# Reading an interface one mutation at a time: a nanobody on a DUF1905 domain

The target is a DUF1905 domain-containing protein from Actinomycetes, and the binder is a nanobody, a single antibody domain that grips with three loops (CDR1 to CDR3) and some framework residues. The site poses a mixed chemical problem. Target residues Arg48, Arg59, Lys74 and Arg80 bring positive charge, while Trp20, Trp58, Phe63, Val70 and Pro72 offer greasy and aromatic surface close by. A binder has to satisfy both.

No binding was measured: the structures and the effects described here all come from a structure prediction model. Each design was compared with the parent sequence, the best one so far. Residues are numbered sequentially along each chain, not by an antibody scheme.

Target sequence: MDVDFEARLRLWDARKHDSWTFVDLPTDLADEIADAAEGVSRGFGSVRVEATIGTTTWRTSIFPGAETYVLPIKAAVRRRESVEAGDVARVRLRLVDVDGPA

Starting nanobody: EVQLVESGGGLVQAGGSLRLSCAASGFTFSDIDYYWYRQAPGKEREWVAAIYEDGFTFYADSVKGRFTISRDNSKNTVYLQMNSLKPEDTAVYYCNVEDFTSSGISEDYWGQGTQVTVSS

In the starting model, binder Asp33 paired with target Lys74, and binder Glu98 and Asp108 with target Arg48. Binder Tyr52 and Phe58 covered target Phe63 and Pro72.

## Valine in place of Phe100, glycine in place of Ser106

Both mutations sat in CDR3 and trimmed side chains. Predicted binding was essentially unchanged, so the parent sequence stayed. Phe100 had packed against target Thr56, Trp58, Ala76 and Val77; Val100 made only slight contact with Lys74. Ser106 had rested on Arg59, and Gly106 touched nothing steadily. Binder Asn96 gained a hydrogen bond to Arg48, which may have offset some of the lost packing.

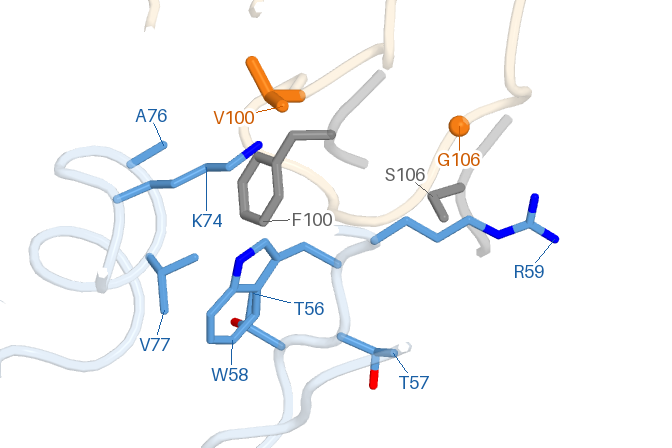
Valine in place of Phe100 and glycine in place of Ser106, with the old side chains in gray, the new in orange and target residues including Trp58, Arg59 and Ala76 in blue. Dashes in these pictures mark polar contacts in a single prediction; a bond that most other predictions lack is treated as absent in the text.

## Lysine in place of Asp54, threonine in place of Ser106

The first mutation reversed a charge in CDR2; the second added a methyl group in CDR3. This design was superior by the score and became the new parent sequence. Asp54 had only grazed target Trp20, whereas Lys54 formed a salt bridge with Asp18, a natural match of opposite charges. Thr106 kept the packing on Arg59, added Trp58, and made a hydrogen bond to the backbone of Arg59. The two mutations came together, so the gain cannot be divided between them.

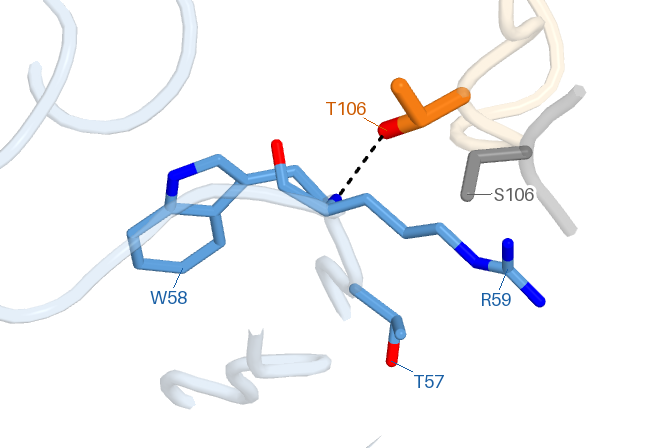
Threonine in place of Ser106, beside target Trp58 and Arg59.

## Leucine in place of Glu98

This single CDR3 mutation exchanged a charged side chain for a greasy one beside two target arginines. Computed binding went up by a large margin, and Leu98 was carried forward. Glu98 had formed a salt bridge with Arg48 and packed on Arg59; Leu98 packed on both arginines without any charge pairing. The modelled salt bridge between Lys54 and Asp18 also disappeared. Perhaps a nonpolar side chain suits this partly greasy spot better than a charge that must shed water, though the contacts alone do not prove it.

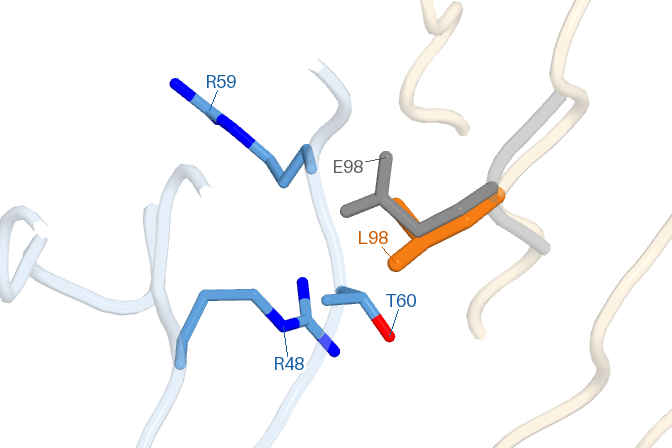
Leucine in place of Glu98, beside target Arg48 and Arg59.

## Glutamate in place of Ser102, glycine in place of Ser103

These neighbors lie in CDR3 near target Arg80. The score showed no meaningful change, and the parent sequence was kept. Residue 102 held Arg80 through a hydrogen bond from its own backbone both before and after, and residue 103 made only marginal contact either way. Since a backbone contact does not depend directly on the side chain, it could survive the swap. The new glutamate formed no modelled salt bridge with Arg80.

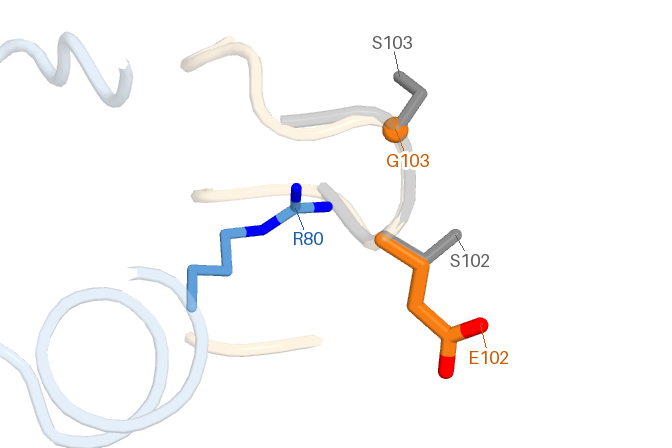
Glutamate in place of Ser102 and glycine in place of Ser103, near target Arg80.

## Leucine in place of Tyr52, leucine in place of Phe56

Here two CDR2 aromatics gave way to smaller aliphatic side chains. Predicted binding held level, so neither mutation was adopted. Tyr52 had packed on target Trp20, Phe63 and Pro72 and hydrogen-bonded to Thr60; Leu52 kept only Pro72. Leu56 still covered Trp12 and Trp20, as Phe56 had. The contacts do not explain why losing so much at position 52 carried no predicted cost.

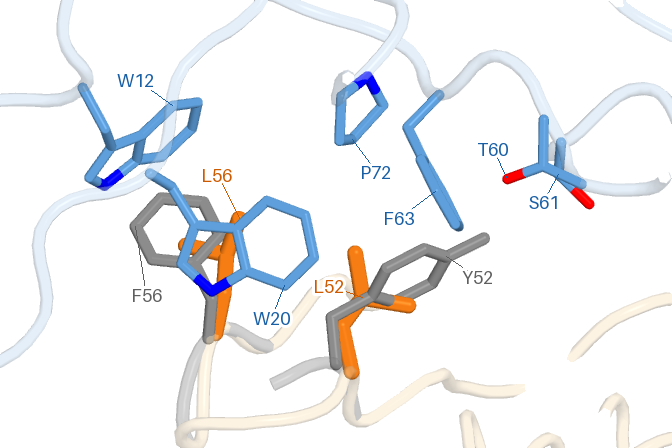
Leucine in place of Tyr52 and of Phe56, near target Trp20, Phe63 and Pro72.

## Tryptophan in place of Phe58, valine in place of Phe100

One mutation enlarged a CDR2 aromatic and the other shrank a CDR3 aromatic. The design was inferior by the score, and the parent sequence stood. Trp58 kept the contacts of Phe58 with Trp20, Phe63 and Val70 and added Trp12. Val100 kept Trp58 and Lys74 of the target but lost Thr56, Ala76, Val77 and Arg80. The smaller side chain's lost packing is a plausible cause, but the pair was not separated.

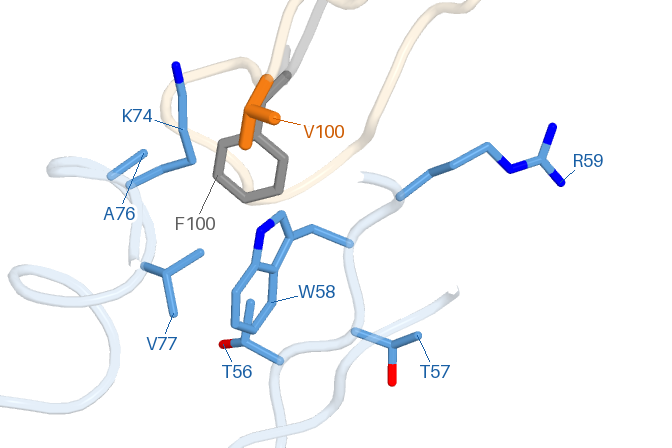
Valine in place of Phe100, near target Trp58, Lys74, Ala76 and Val77.

## Valine in place of Tyr35, lysine in place of Gly104

Tyr35 is in CDR1, and Gly104 is in CDR3. Together their replacements brought a large predicted loss, and both were dropped. In the parent sequence, Tyr35 hydrogen-bonded to target Ser61 and packed on Ser61 and Phe63, while Gly104 only brushed the target. The new complex was modelled too uncertainly for its contacts to be read. Valine's side chain cannot form the tyrosine's hydrogen bond, which may have contributed, but Lys104 cannot be excluded.

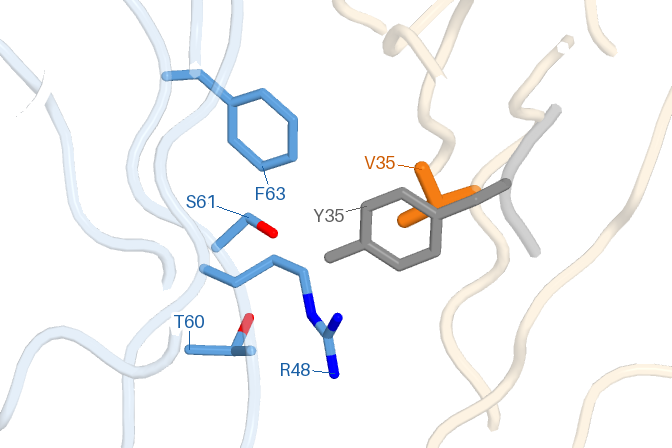
Valine in place of Tyr35, near target Ser61 and Phe63.

## Leucine in place of Phe100

This CDR3 mutation stood alone, replacing an aromatic ring with a smaller greasy side chain. Predicted binding barely moved, and Phe100 was retained. Phe100 reached target Thr56, Trp58, Lys74, Ala76, Val77 and Arg80; Leu100 packed only on Trp58 and Lys74. Those two shared contacts may be the ones that count most, though the model does not show this directly.

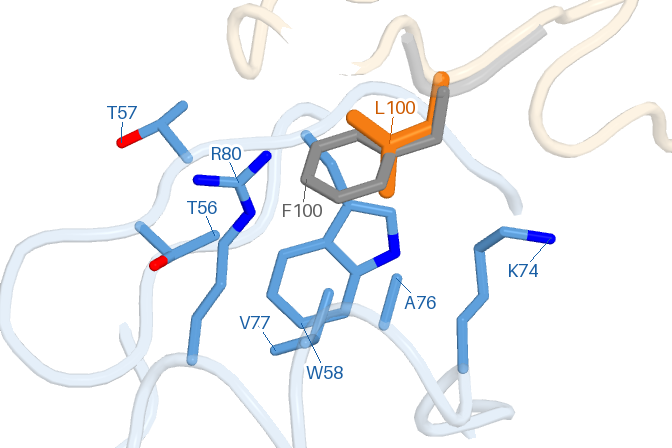
Leucine in place of Phe100, near target Trp58 and Lys74.

## Tyrosine in place of Phe100, arginine in place of Ser103

Now position 100 kept its ring and gained a hydroxyl, while position 103 took on a positive charge. Again there was no clear predicted gain or loss, and the parent sequence remained. Tyr100 packed on target Trp58, Lys74, Ala76 and Val77 and added a hydrogen bond to Arg80. Arg103 made only slight contact with Arg80, and two like charges have little reason to attract. The extra hydrogen bond brought no visible net benefit.

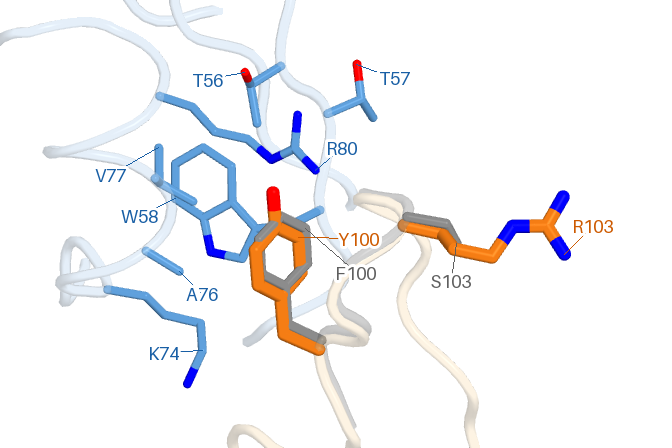
Tyrosine in place of Phe100 and arginine in place of Ser103, near target Trp58, Ala76 and Arg80.

## Valine in place of Asp31, valine in place of Glu53

These mutations removed two acidic side chains, one from CDR1 and one from CDR2. Computed binding went down sharply, so both acids stayed. Asp31 had packed on target Lys74, and Glu53 had hydrogen-bonded to the backbone of Ala75; neither valine made a steady contact. Valine's side chain can supply neither negative charge nor a hydrogen bond, a likely reason for the loss. The design does not show which position mattered more.

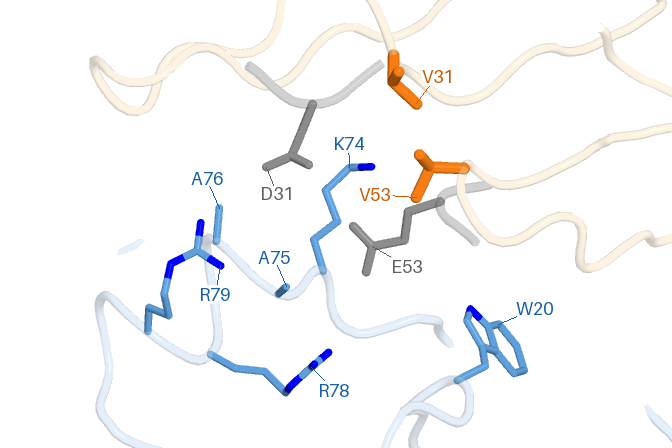
Valine in place of Asp31 and of Glu53, near target Lys74, Ala75 and Ala76.

## Isoleucine in place of Thr101, asparagine in place of Thr106

Both mutations fell in CDR3. Predicted binding was reduced, and the two threonines were kept. Ile101 lost a slight touch on target Arg80. Asn106 preserved the hydrogen bond to the backbone of Arg59 and the packing on that residue, and even added Trp58. The local contacts therefore do not account for the loss. Elsewhere, Asp31 lost its packing on Lys74, and Phe100 lost Thr56 and Arg80, so a small shift in the pose may have contributed.

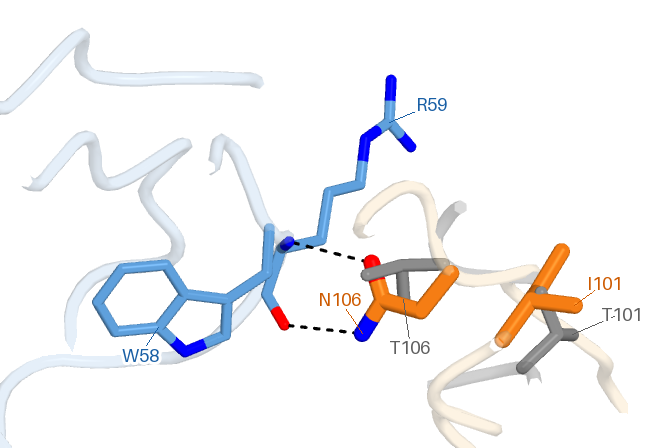
Asparagine in place of Thr106 and isoleucine in place of Thr101, near target Trp58 and Arg59.

## Phenylalanine in place of Tyr52, tryptophan in place of Phe58

Both CDR2 positions remained aromatic. The score was nearly level with that of the parent sequence, which was left unaltered. Phe52 kept its packing on target Phe63 and Pro72 but lost Trp20 and the hydrogen bond to Thr60. Trp58 held Trp20, Phe63 and Val70 and gained Trp12. Keeping aromatic bulk at both positions may have preserved enough greasy contact.

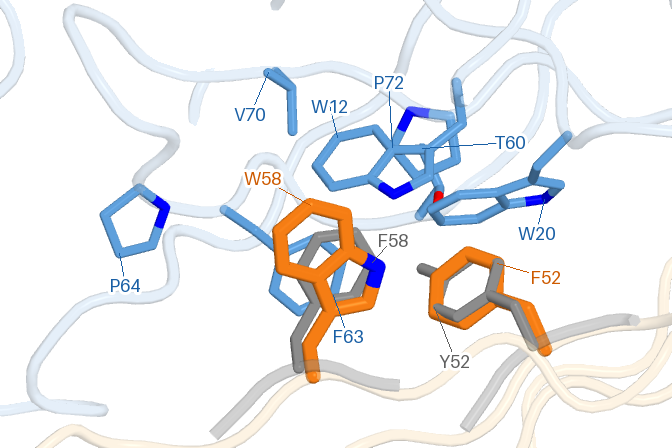
Phenylalanine in place of Tyr52 and tryptophan in place of Phe58, near target Trp12, Trp20, Phe63 and Pro72.

## Tryptophan in place of Asp31, glutamine in place of Lys54

These mutations removed one negative and one positive charge, from CDR1 and CDR2. Predicted binding was again about the same, and the parent sequence continued. Trp31 packed on target Ala76 rather than Lys74. Gln54 packed on Trp20, replacing Lys54's hydrogen bond to the backbone of Asp18. New greasy contact may have compensated for lost polar contact. In this pairing at least, Asp31 was not essential.

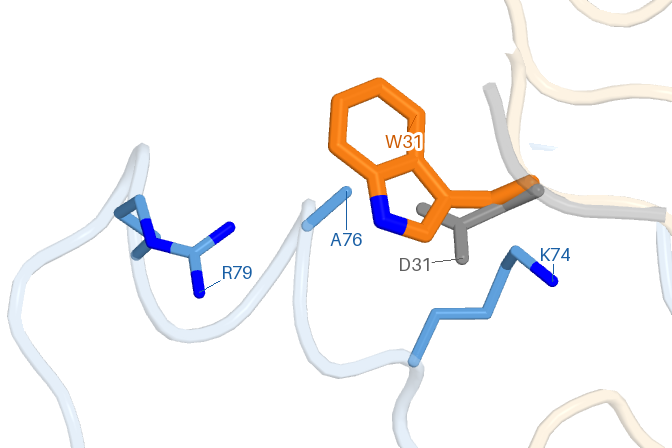
Tryptophan in place of Asp31, near target Lys74 and Ala76.

## Phenylalanine in place of Leu98

This mutation put a larger, aromatic side chain between the target arginines. The result was a large predicted loss, and Leu98 was retained. Phe98 still packed on Arg48 and Arg59 and added Thr60 and Val96, so more contact did not mean a better score. The bulkier ring may fit poorly here: Phe100 lost Val77, and the backbone hydrogen bond from Ser102 to Arg80 vanished.

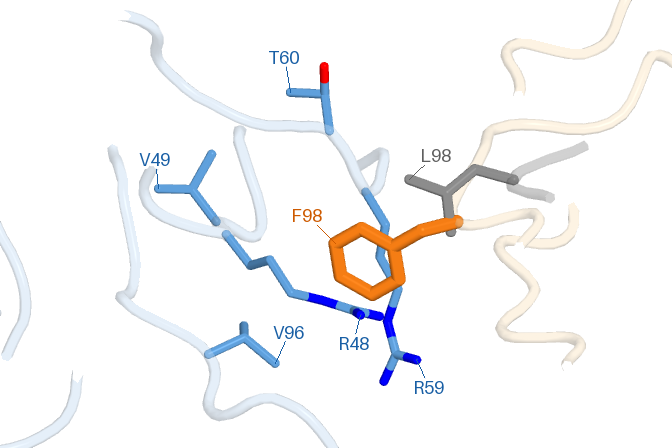
Phenylalanine in place of Leu98, near target Arg48, Arg59, Thr60 and Val96.

## Asparagine in place of Gly55, leucine in place of Phe56

These neighboring mutations changed the tip of CDR2. The design was superior by the score, and both were carried into a new parent sequence. Leu56 packed on target Trp20 and Pro72, giving up Trp12, while residue 55 made no steady contact before or after. Glu53 gained a hydrogen bond from its backbone to Trp20, and Leu98 added Thr60. The smaller Leu56 may have let the loop settle differently, but the share owed to Asn55 is unknown.

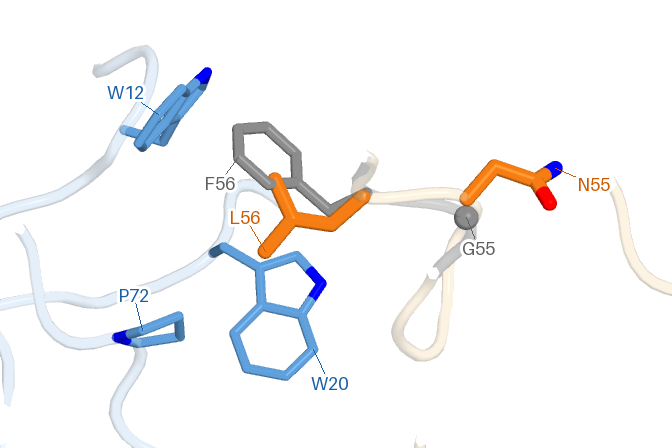
Leucine in place of Phe56 and asparagine in place of Gly55, near target Trp12, Trp20 and Pro72.

## Tyrosine in place of Glu53, tyrosine in place of Thr106

Two large aromatics entered, one in CDR2 and one in CDR3. Computed binding fell steeply, and the parent sequence was kept. Tyr53 preserved the backbone hydrogen bond to target Trp20. Tyr106 packed on Glu50 and Arg59 and hydrogen-bonded to Glu50, but lost the threonine's hydrogen bond to the backbone of Arg59. Tyrosine's size may have been a poor match at position 106, although Tyr53 could also share the blame.

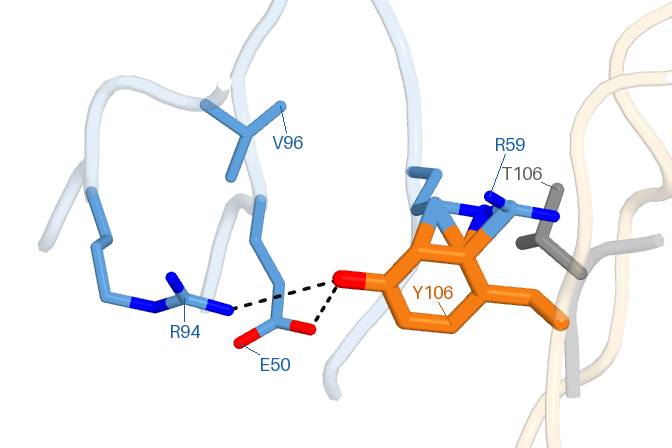
Tyrosine in place of Thr106, with the old binder laid onto the new pose, near target Glu50 and Arg59.

## Isoleucine in place of Phe58

This lone CDR2 mutation replaced a flat ring with a branched aliphatic side chain. It proved inferior by the score, so Phe58 stayed. Ile58 still packed on target Phe63 but lost Pro72. Leu56 also lost Pro72, and Leu98 lost Thr60. Isoleucine is greasy but smaller than phenylalanine and has no ring, which may explain why it covered this surface less well.

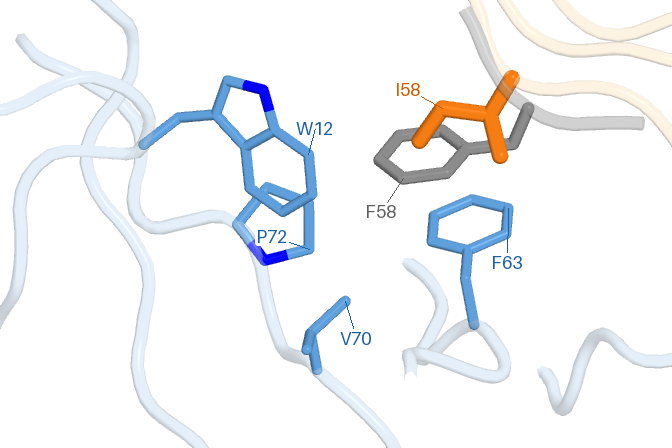
Isoleucine in place of Phe58, near target Phe63 and Pro72.

## Glycine in place of Asp33, leucine in place of Tyr52

The first mutation erased a CDR1 side chain, and the second shortened one in CDR2. A large predicted loss followed, and neither was kept. Asp33 had formed a salt bridge with target Lys74; Gly33 made no steady contact. Leu52 held Trp20 and Pro72 but lost Phe63 and the hydrogen bond to Thr60. Losing the negative charge facing Lys74 is a reasonable suspect, since Leu52 had been tolerated earlier alongside Leu56, albeit in a different parent sequence.

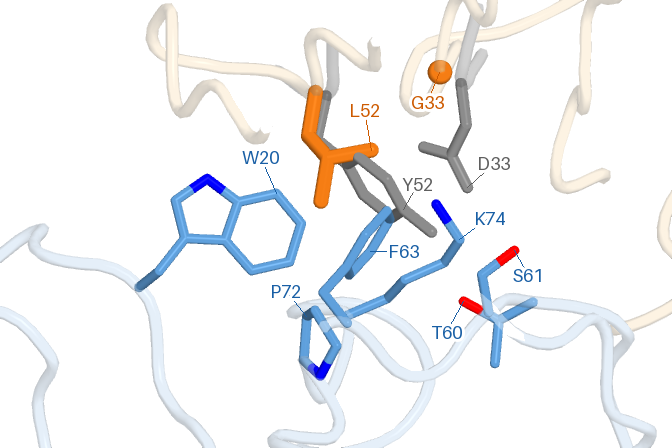
Glycine in place of Asp33 and leucine in place of Tyr52, near target Lys74, Phe63 and Pro72.

## The best design

The overall best was the parent sequence carrying Lys54, Asn55, Leu56, Leu98 and Thr106. Its predicted binding was far better than that of the starting nanobody, and its interface was modelled with confidence.

Final nanobody: EVQLVESGGGLVQAGGSLRLSCAASGFTFSDIDYYWYRQAPGKEREWVAAIYEKNLTFYADSVKGRFTISRDNSKNTVYLQMNSLKPEDTAVYYCNVLDFTSSGITEDYWGQGTQVTVSS

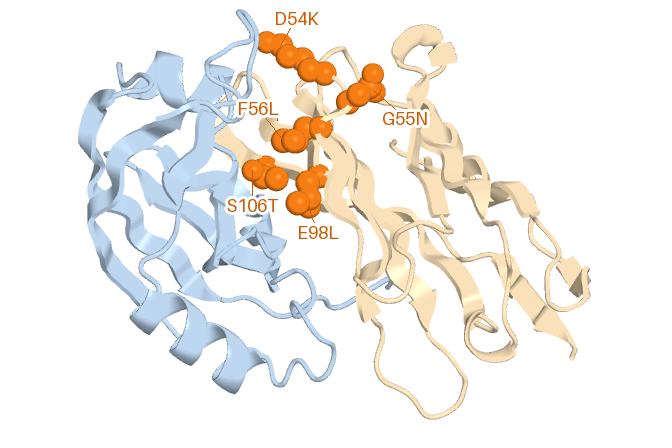
The whole final complex, with the target in pale blue, the binder in pale orange and the side chains that differ from the start as orange spheres.

## What this target wants from a binder

The clearest lesson is at position 98, beside target Arg48 and Arg59. The predictions favor a mid-sized greasy side chain: leucine far surpassed glutamate, and phenylalanine was much worse than leucine. Neither a charge match nor extra contact guaranteed a better score.

Position 58 faces Phe63 and Pro72 and favors an aromatic. Isoleucine was worse on its own, while tryptophan was tolerated beside Phe52 but not beside Val100. Position 56 accepts leucine, which was part of one improvement and one neutral result. Position 52 is more forgiving, though its tyrosine makes the fullest set of contacts. Position 100 tolerated leucine on its own, so wide aromatic contact there seems useful rather than essential.

Around Lys74, keeping Asp33 looks prudent, while Asp31 is more replaceable. Glu53 and Tyr35 are also best kept, since every design that changed them lost heavily, though always with a second mutation. At position 106, a small polar threonine is the safest choice; asparagine and tyrosine appeared only in weaker designs, again in pairs. Lys54 can meet Asp18, but glutamine was tolerated there too.

Binder Tyr37, Arg45, Trp47, Asp108 and Trp110 complete the modelled interface, but they were never varied, so their importance remains an inference from contacts. Overall, the predictions favor greasy side chains of the right size over the tryptophan, phenylalanine and proline surface, and acids kept near Lys74. They advise against oversized rings at position 98 and against stripping away several polar contacts at once.